Scientist: The target is a Panacea domain-containing protein from Rothia mucilaginosa.

Target sequence: MSTSSNIKCGSVEIEDTGLHIEDIALYVLKLLSPSEEEVSSMKLQKICFYIQGWFIAKNKCELFENDFQAWRLGPVSPRLYEMHAGRVVISLEDNIIRGNTEKLSDSNKSFIESIVAIYGRYTGLQLSDLSHSQDPWINARNGIPDGLPSRNEITTESMERYFSKFLK

Starting binder: QDDDDDIEDEIARPGLILAALFQGNVEEAIRLLKNGPGFSRKDIKAFIKDWAKESGEDEEELEKLL

Predicted starting complex, target first:
């Protein structure tokens, strides 16, 4: 698994020395675990998607290298999927999300906490339904019916366009 | 088009809450949390407690917005 992470800031790609989706995902698991002994893998994926989307909107840069795809049940990162594949639920004690939260700055943690405070109240199914109603997933599907599979990329640019509308 | 329908409000609501928070508009964030599903009164009180701690604002004054 690659140790480097290149992030986009507008049209510029910046070499970054370290954040991957699993670092964020592990922190999300830590935040949810006091309230949810087992966390839906669908919920984990969707919360990470929203963390990235809002980070791009606010900062005009990715927080971690973007690889979200428009799967049947909403946005999914294949990188994160390889860690949880075959598991409907995940506990922090399973140690399957191989991230490192020490890489996260205090600013990163505070930002993630804000996102989790809002989206963490929804179930994975509710977040999946929500994503189906929003442009990043819809546009990446490019006309594929909702019930059919897709691996079409959800681009950083499409996420920025959608989430930035809220911050005007 | 100026008018939102109820479906667009529900899709937009988490985003509007976050936008209010990022702008420091805690009154609007609390209003939005109160006016939709997914956030109990207990949840909103917990949010107010955390916000008051981080911002230095008065928890009891913020609870009056409930």
């Amino acid at each position: 698994m690659s140790t480097s992470s290149n992030i986009k800031c507008g049209s510029v790609e910046i070499e970054d020395t370290g954040l991957h989706i699993e670092d964020i995902a592990l922190y999300v698991l830590k935040l949810l675990s006091p309230s949810e002994e087992e966390v839906s893998s669908m919920k984990l994926q969707k919360i990470c998607f929203y963390i990235q989307g809002w980070f791009i909107a606010k900062n005009k840069c990715e927080l971690f290298e973007n690889d979200f795809q428009a799967w049947r049940l909403g946005p999914v990162s294949p990188r994160l999927y390889e860690m949880h594949a075959g598991r409907v639920v995940i506990s922090l004690e399973d140690n399957i999300i191989r991230g490192n939260t020490e890489k996260l700055s205090d600013s990163n943690k505070s930002f993630i906490e804000s996102i989790v405070a809002i989206y963490g109240r929804y179930t994975g199914l509710q977040l999946s339904d929500l994503s189906h109603s929003q442009d990043p997933w819809i546009n990446a599907r490019n006309g594929i019916p909702d019930g059919l599979p897709s691996r079409n990329e959800i681009t950083t640019e499409s996420m920025e366009r959608y989430f930035s509308k809220f911050l005007k | 088009q100026d008018d939102d329908d109820d479906i667009e409000d529900e899709i937009a609501r988490p985003g509007l809450i976050l936008a209010a928070l990022f702008q420091g508009n805690v009154e609007e964030a609390i209003r939005l949390l109160k006016n939709g599903p997914g956030f109990s009164r207990k949840d909103i009180k917990a949010f107010i407690k955390d916000w008051a701690k981080e911002s230095g604002e008065d928890e009891e004054e913020l609870e009056k917005l409930l």

All structures and binding effects here are predictions from modelled interfaces, not measurements.

What does Ile11His do in the binder's first helix?

Colleague: It ranks about the same, so the parent sequence stays. Histidine rests against the target's Leu130 and Ser133 as isoleucine does, suggesting some tolerance for polarity here.

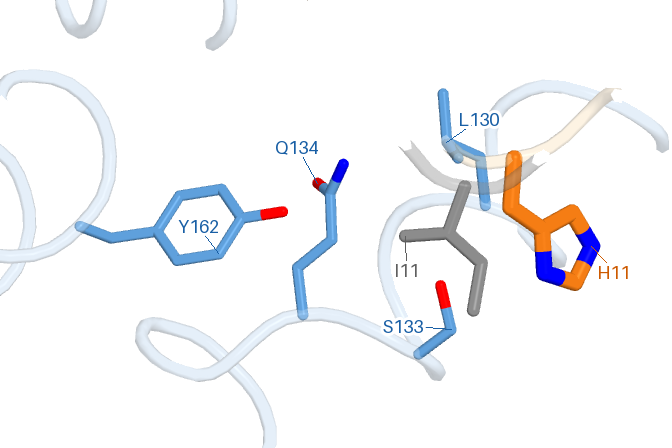
Ile11His near target Leu130, Ser133, Gln134 and Tyr162, with the old side chain gray, the new one orange and target residues blue. Dashes in these pictures mark polar contacts in a single prediction; the text follows the consensus of the predictions, so the two can differ.

Scientist: And Ala19Pro, further along that helix?

Colleague: The modelled interaction gets weaker. Proline keeps alanine's contact with target Phe166 and adds Trp54 and Leu167, but binder Phe39 and Asp43 lose contacts elsewhere. Lacking a backbone NH, proline may distort the helix.

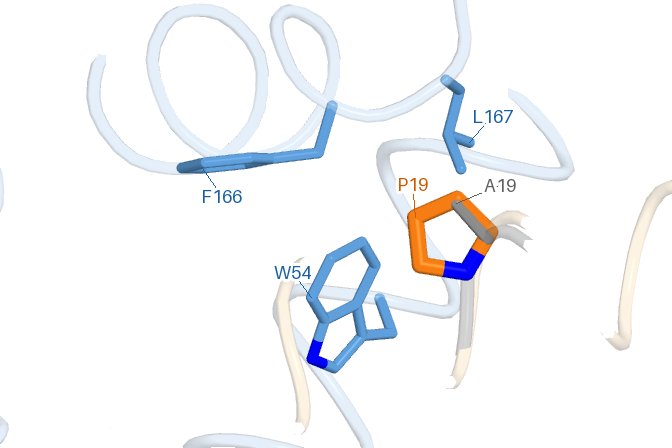
Ala19Pro with target Trp54, Phe166 and Leu167.

Scientist: What about Ala19Glu?

Colleague: It ranks far worse, and the model cannot place the binder reliably. A larger, charged side chain probably suits the nonpolar surface of target Phe166 poorly. Alanine stays.

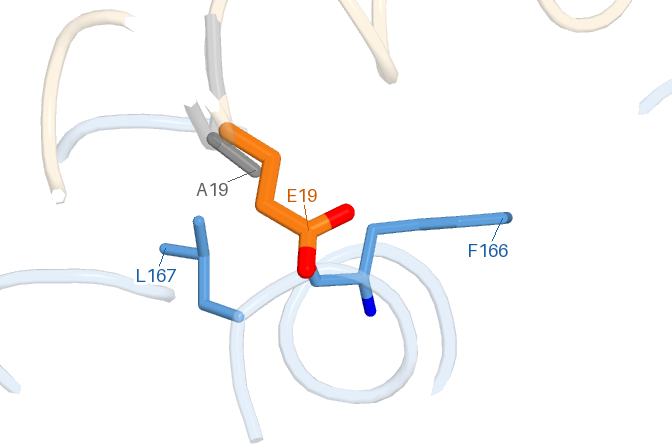
Ala19Glu with target Phe166 and Leu167.

Scientist: How does Ala12Ile/Leu18Asn fare?

Colleague: It is a far poorer predicted binder, with no dependable docking. In the parent sequence, Ala12 meets target Phe166, while Leu18 nestles among target Trp54, Ile115, Ile118 and Tyr119. Crowding at 12 or polarity at 18 could be responsible.

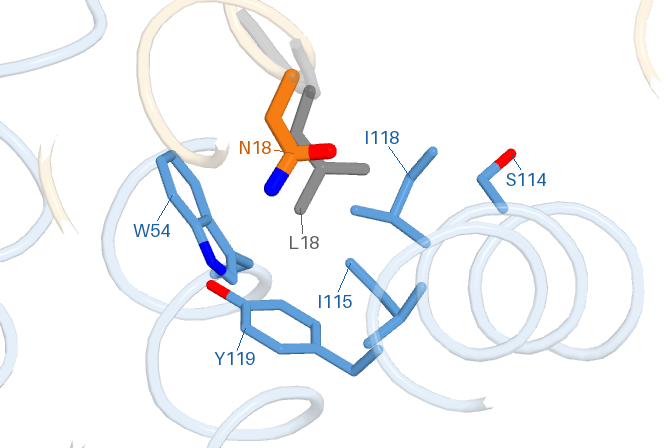
Leu18Asn laid onto the earlier design's pose, with target Trp54, Ser114, Ile115, Ile118 and Tyr119.

Scientist: And Leu18Gly alone?

Colleague: That ranks far worse, again without a trustworthy pose. Glycine leaves the hydrophobic pocket unfilled and can loosen a helix. Both replacements at 18 remove a nonpolar side chain that seems to anchor the binder.

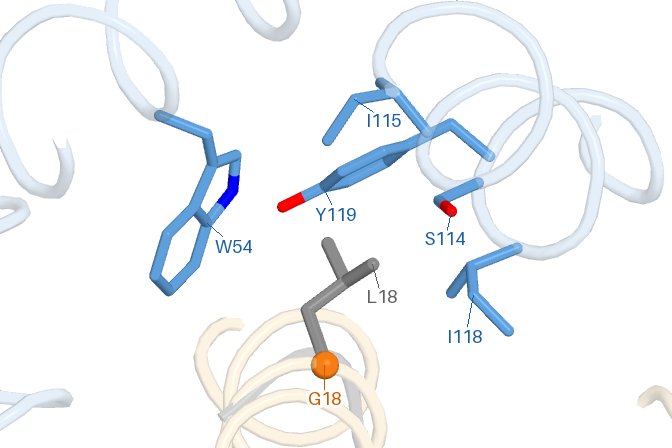
Leu18Gly laid onto the earlier design's pose, with target Trp54, Ser114, Ile115, Ile118 and Tyr119.

Scientist: What happens with Pro37Asn/Asp50Trp, in a loop and the third helix?

Colleague: The pair ranks better and becomes the parent sequence. Neither residue at 37 engages the target consistently, nor does Asp50, but tryptophan lies across target Glu113, Ser114 and Ala117. Binder Gly38 also gains a backbone hydrogen bond to target Arg121, and binder Phe47 reaches Ile118. The broad ring plausibly helps by covering more surface, though neither mutation is tested alone.

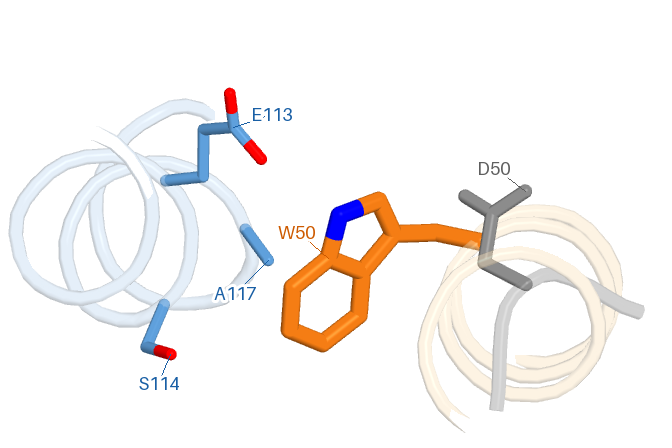
Asp50Trp with target Glu113, Ser114 and Ala117.

Scientist: What about Gly38Ile, in that loop?

Colleague: It is expected to be a stronger binder and is carried forward. Glycine's hydrogen bond to target Arg121 gives way to isoleucine leaning on target Tyr122. Nonpolar contact with that ring appears to be worth more.

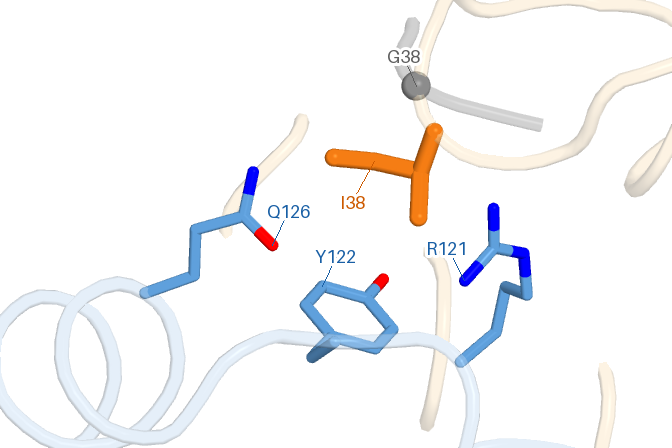
Gly38Ile with target Arg121, Tyr122 and Gln126.

Scientist: How about Leu16Val/Phe22Leu in the first helix?

Colleague: The modelled interaction weakens. Valine loses Leu16's contact with target Phe166, and leucine at 22 keeps target Trp54 and Phe111 but no longer lies against Lys58. Both side chains shrink, so either could fit less snugly.

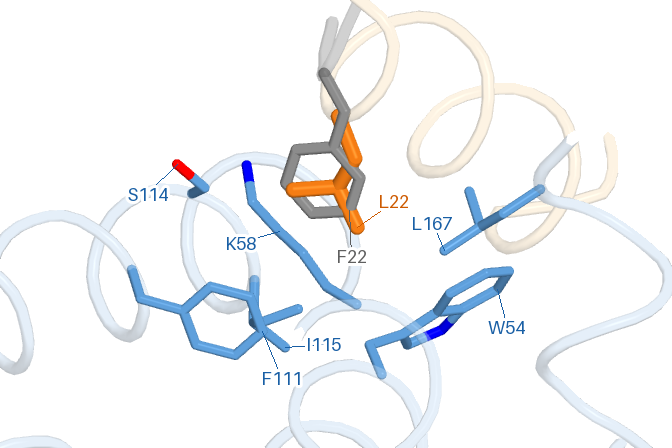
Phe22Leu with target Trp54, Lys58, Phe111, Ser114, Ile115 and Leu167.

Scientist: And Gly15Leu/Leu33Val, in the first and second helices?

Colleague: This step ranks far worse. Gly15 only grazes target Trp54, Tyr119 and Phe166, whereas leucine presses on Phe166. Position 33 brushes target Ile118 either way. Glycine may let the helix approach closely, though valine could also disturb the binder's fold.

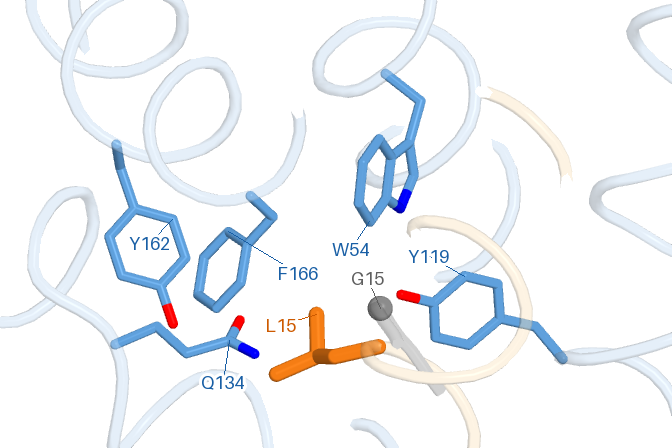
Gly15Leu with target Trp54, Tyr119, Gln134, Tyr162 and Phe166.

Scientist: What does Pro14Ala do?

Colleague: It gives a far poorer predicted binder. Alanine still meets target Tyr119 and Tyr122, so the local contacts don't explain the drop. Binder Ile11, Phe39 and Trp50 each lose a contact, hinting that proline's rigid ring helps set the binder's position.

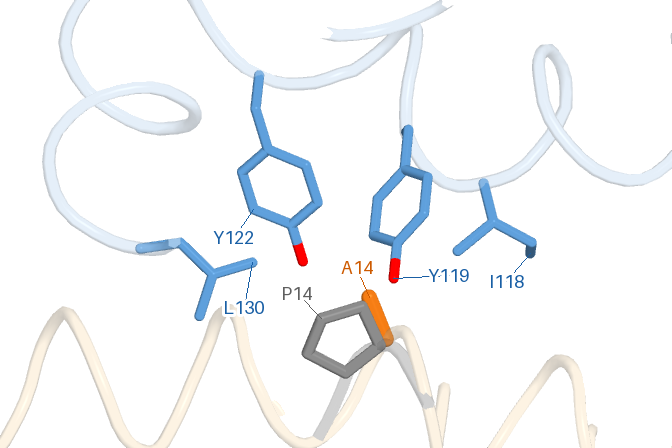
Pro14Ala with target Ile118, Tyr119, Tyr122 and Leu130.

Scientist: What about Ile11Met?

Colleague: It ranks worse. Isoleucine touches target Leu130, Ser133 and Gln134 in the current parent sequence, while methionine keeps only Leu130. Since histidine is tolerated, fit may matter more than hydrophobicity.

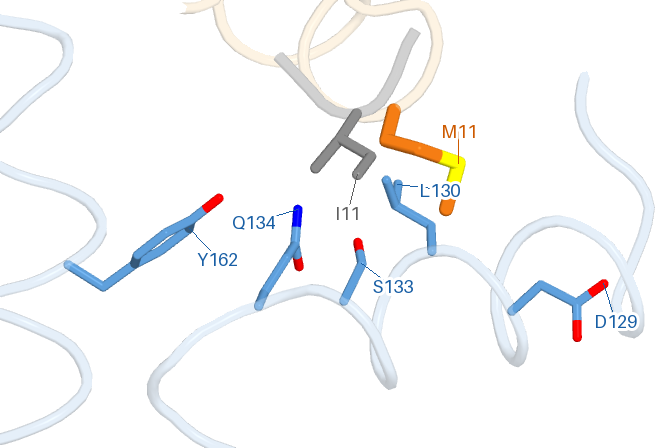
Ile11Met with target Asp129, Leu130, Ser133, Gln134 and Tyr162.

Scientist: And Phe22Leu/Phe39Met?

Colleague: The modelled interaction gets much weaker. Leucine at 22 keeps target Trp54 and Phe111, trading its packing against Lys58 for a backbone hydrogen bond. In the loop, methionine holds target Arg121 but loses Phe39's contacts with Ile118 and Tyr122. Broad aromatic rings probably cover these surfaces better, though the two effects cannot be separated.

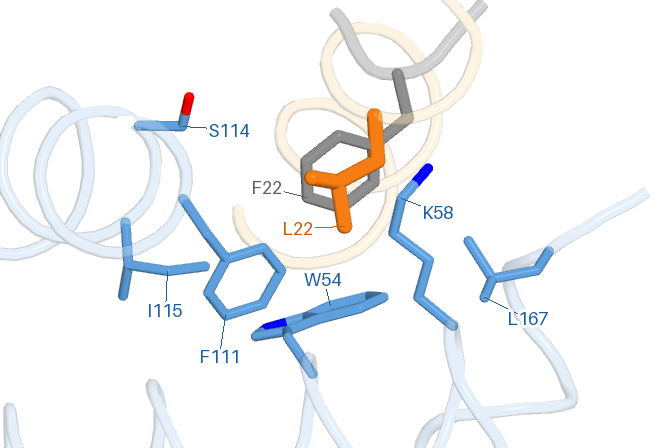
Phe22Leu with target Trp54, Lys58, Phe111, Ser114, Ile115 and Leu167.

Scientist: How does Ala12Gly/Leu21Phe come out?

Colleague: It is expected to be a weaker binder. Glycine gives up target Phe166 and only skims Leu130, while phenylalanine fails to keep Leu21's hold on target Ile118. Binder Glu10 gains backbone hydrogen bonds but sits near the like-charged target Asp135. Either lost nonpolar contact could matter.

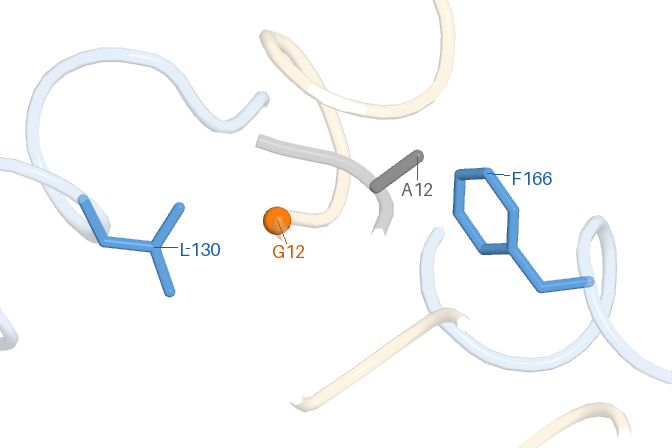
Ala12Gly with target Leu130 and Phe166.

Scientist: What about Glu54Lys in the binder's third helix?

Colleague: It ranks better and joins the parent sequence. Both residues hydrogen-bond to target Ser110, but glutamate puts a negative charge beside target Glu113. Lysine likely helps by removing that repulsion, although no salt bridge appears.

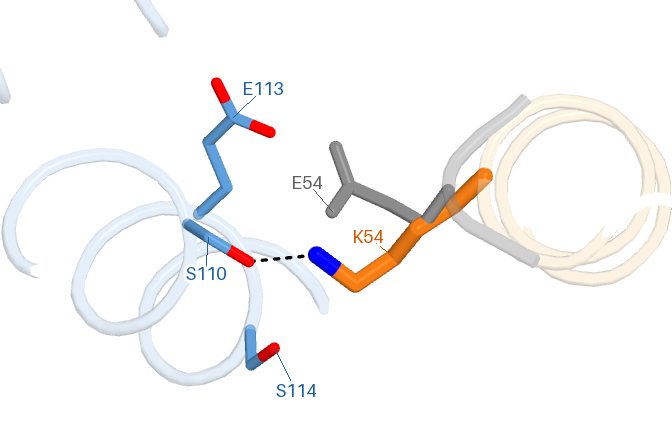
Glu54Lys with target Ser110, Glu113 and Ser114.

Scientist: And Pro14Ala/Leu16Arg?

Colleague: The pair is a much poorer predicted binder. Alanine retains target Tyr119 and Tyr122, while arginine loses Leu16's contact with Phe166. Pro14Ala already causes a large drop alone, so arginine's share is unclear.

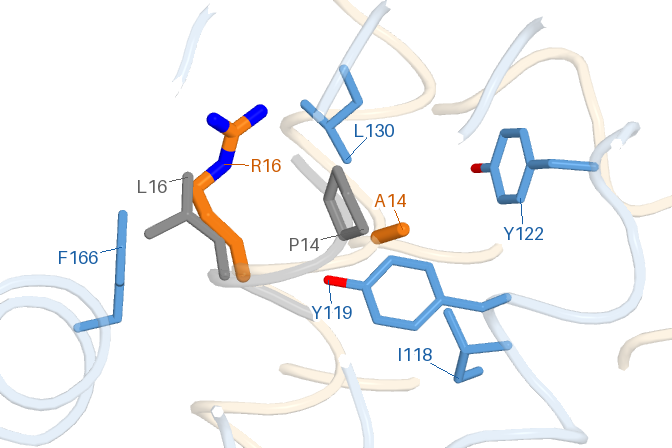
Pro14Ala/Leu16Arg with target Ile118, Tyr119, Tyr122, Leu130 and Phe166.

Scientist: What does Ile11Arg/Ser55Thr do?

Colleague: The ranking is essentially unchanged, and the parent sequence stays. Arginine keeps target Ser133 but loses Leu130, and neither residue at 55, in the third helix, makes a lasting contact. The contacts don't explain why arginine seems tolerated at 11 when methionine is not.

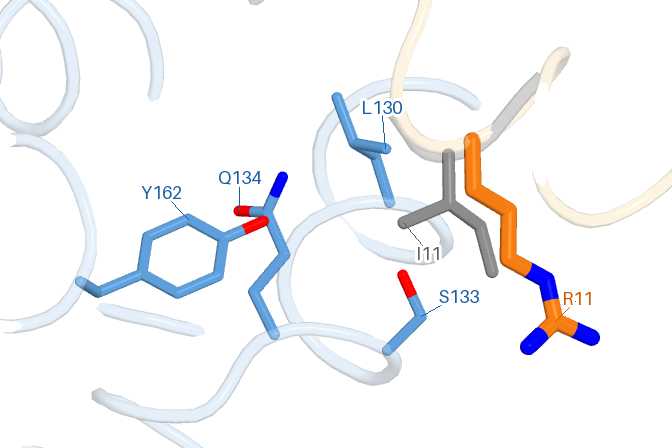
Ile11Arg with target Leu130, Ser133, Gln134 and Tyr162.

Scientist: Which design is best overall?

Colleague: The one carrying Pro37Asn/Gly38Ile/Asp50Trp/Glu54Lys. It ranks far better than the start, and its interface is predicted with confidence.

Final binder: QDDDDDIEDEIARPGLILAALFQGNVEEAIRLLKNGNIFSRKDIKAFIKWWAKKSGEDEEELEKLL

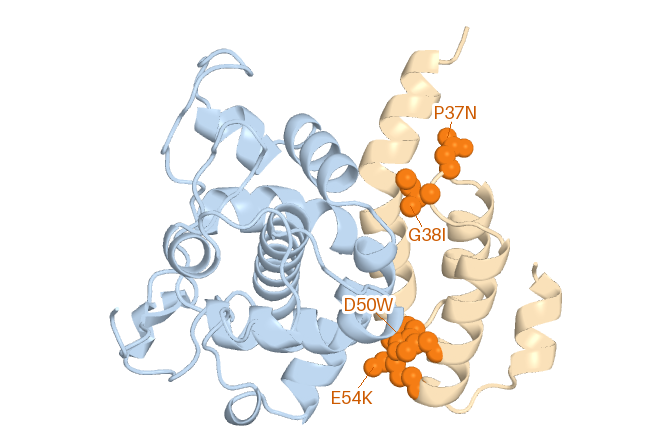
The final complex, with the target pale blue, the binder pale orange and side chains that differ from the start as orange spheres.

Scientist: What does this target want from a binder?

Colleague: The predictions favor a closely fitted, nonpolar first helix. Binder Leu18 fills the pocket formed by target Trp54, Ile115, Ile118 and Tyr119, Pro14 sits against Tyr119 and Tyr122, and a small Ala19 faces Phe166. Paired mutations suggest, less firmly, keeping Ala12, Gly15 and Leu16 near target Phe166, Leu21 on Ile118, and aromatic Phe22 by Trp54, Lys58 and Phe111. Binder position 11 is more forgiving.

Beyond that helix, they favor hydrophobic Ile38 and Phe39 around target Arg121 and Tyr122, with binder Asp43 forming a salt bridge to Arg121. A broad Trp50 over target Glu113, Ser114 and Ala117 probably helps, and Lys54 bonds to target Ser110. They argue against emptying the Leu18 pocket, replacing Pro14 with alanine, putting proline or glutamate at 19, and placing a negative charge beside target Glu113.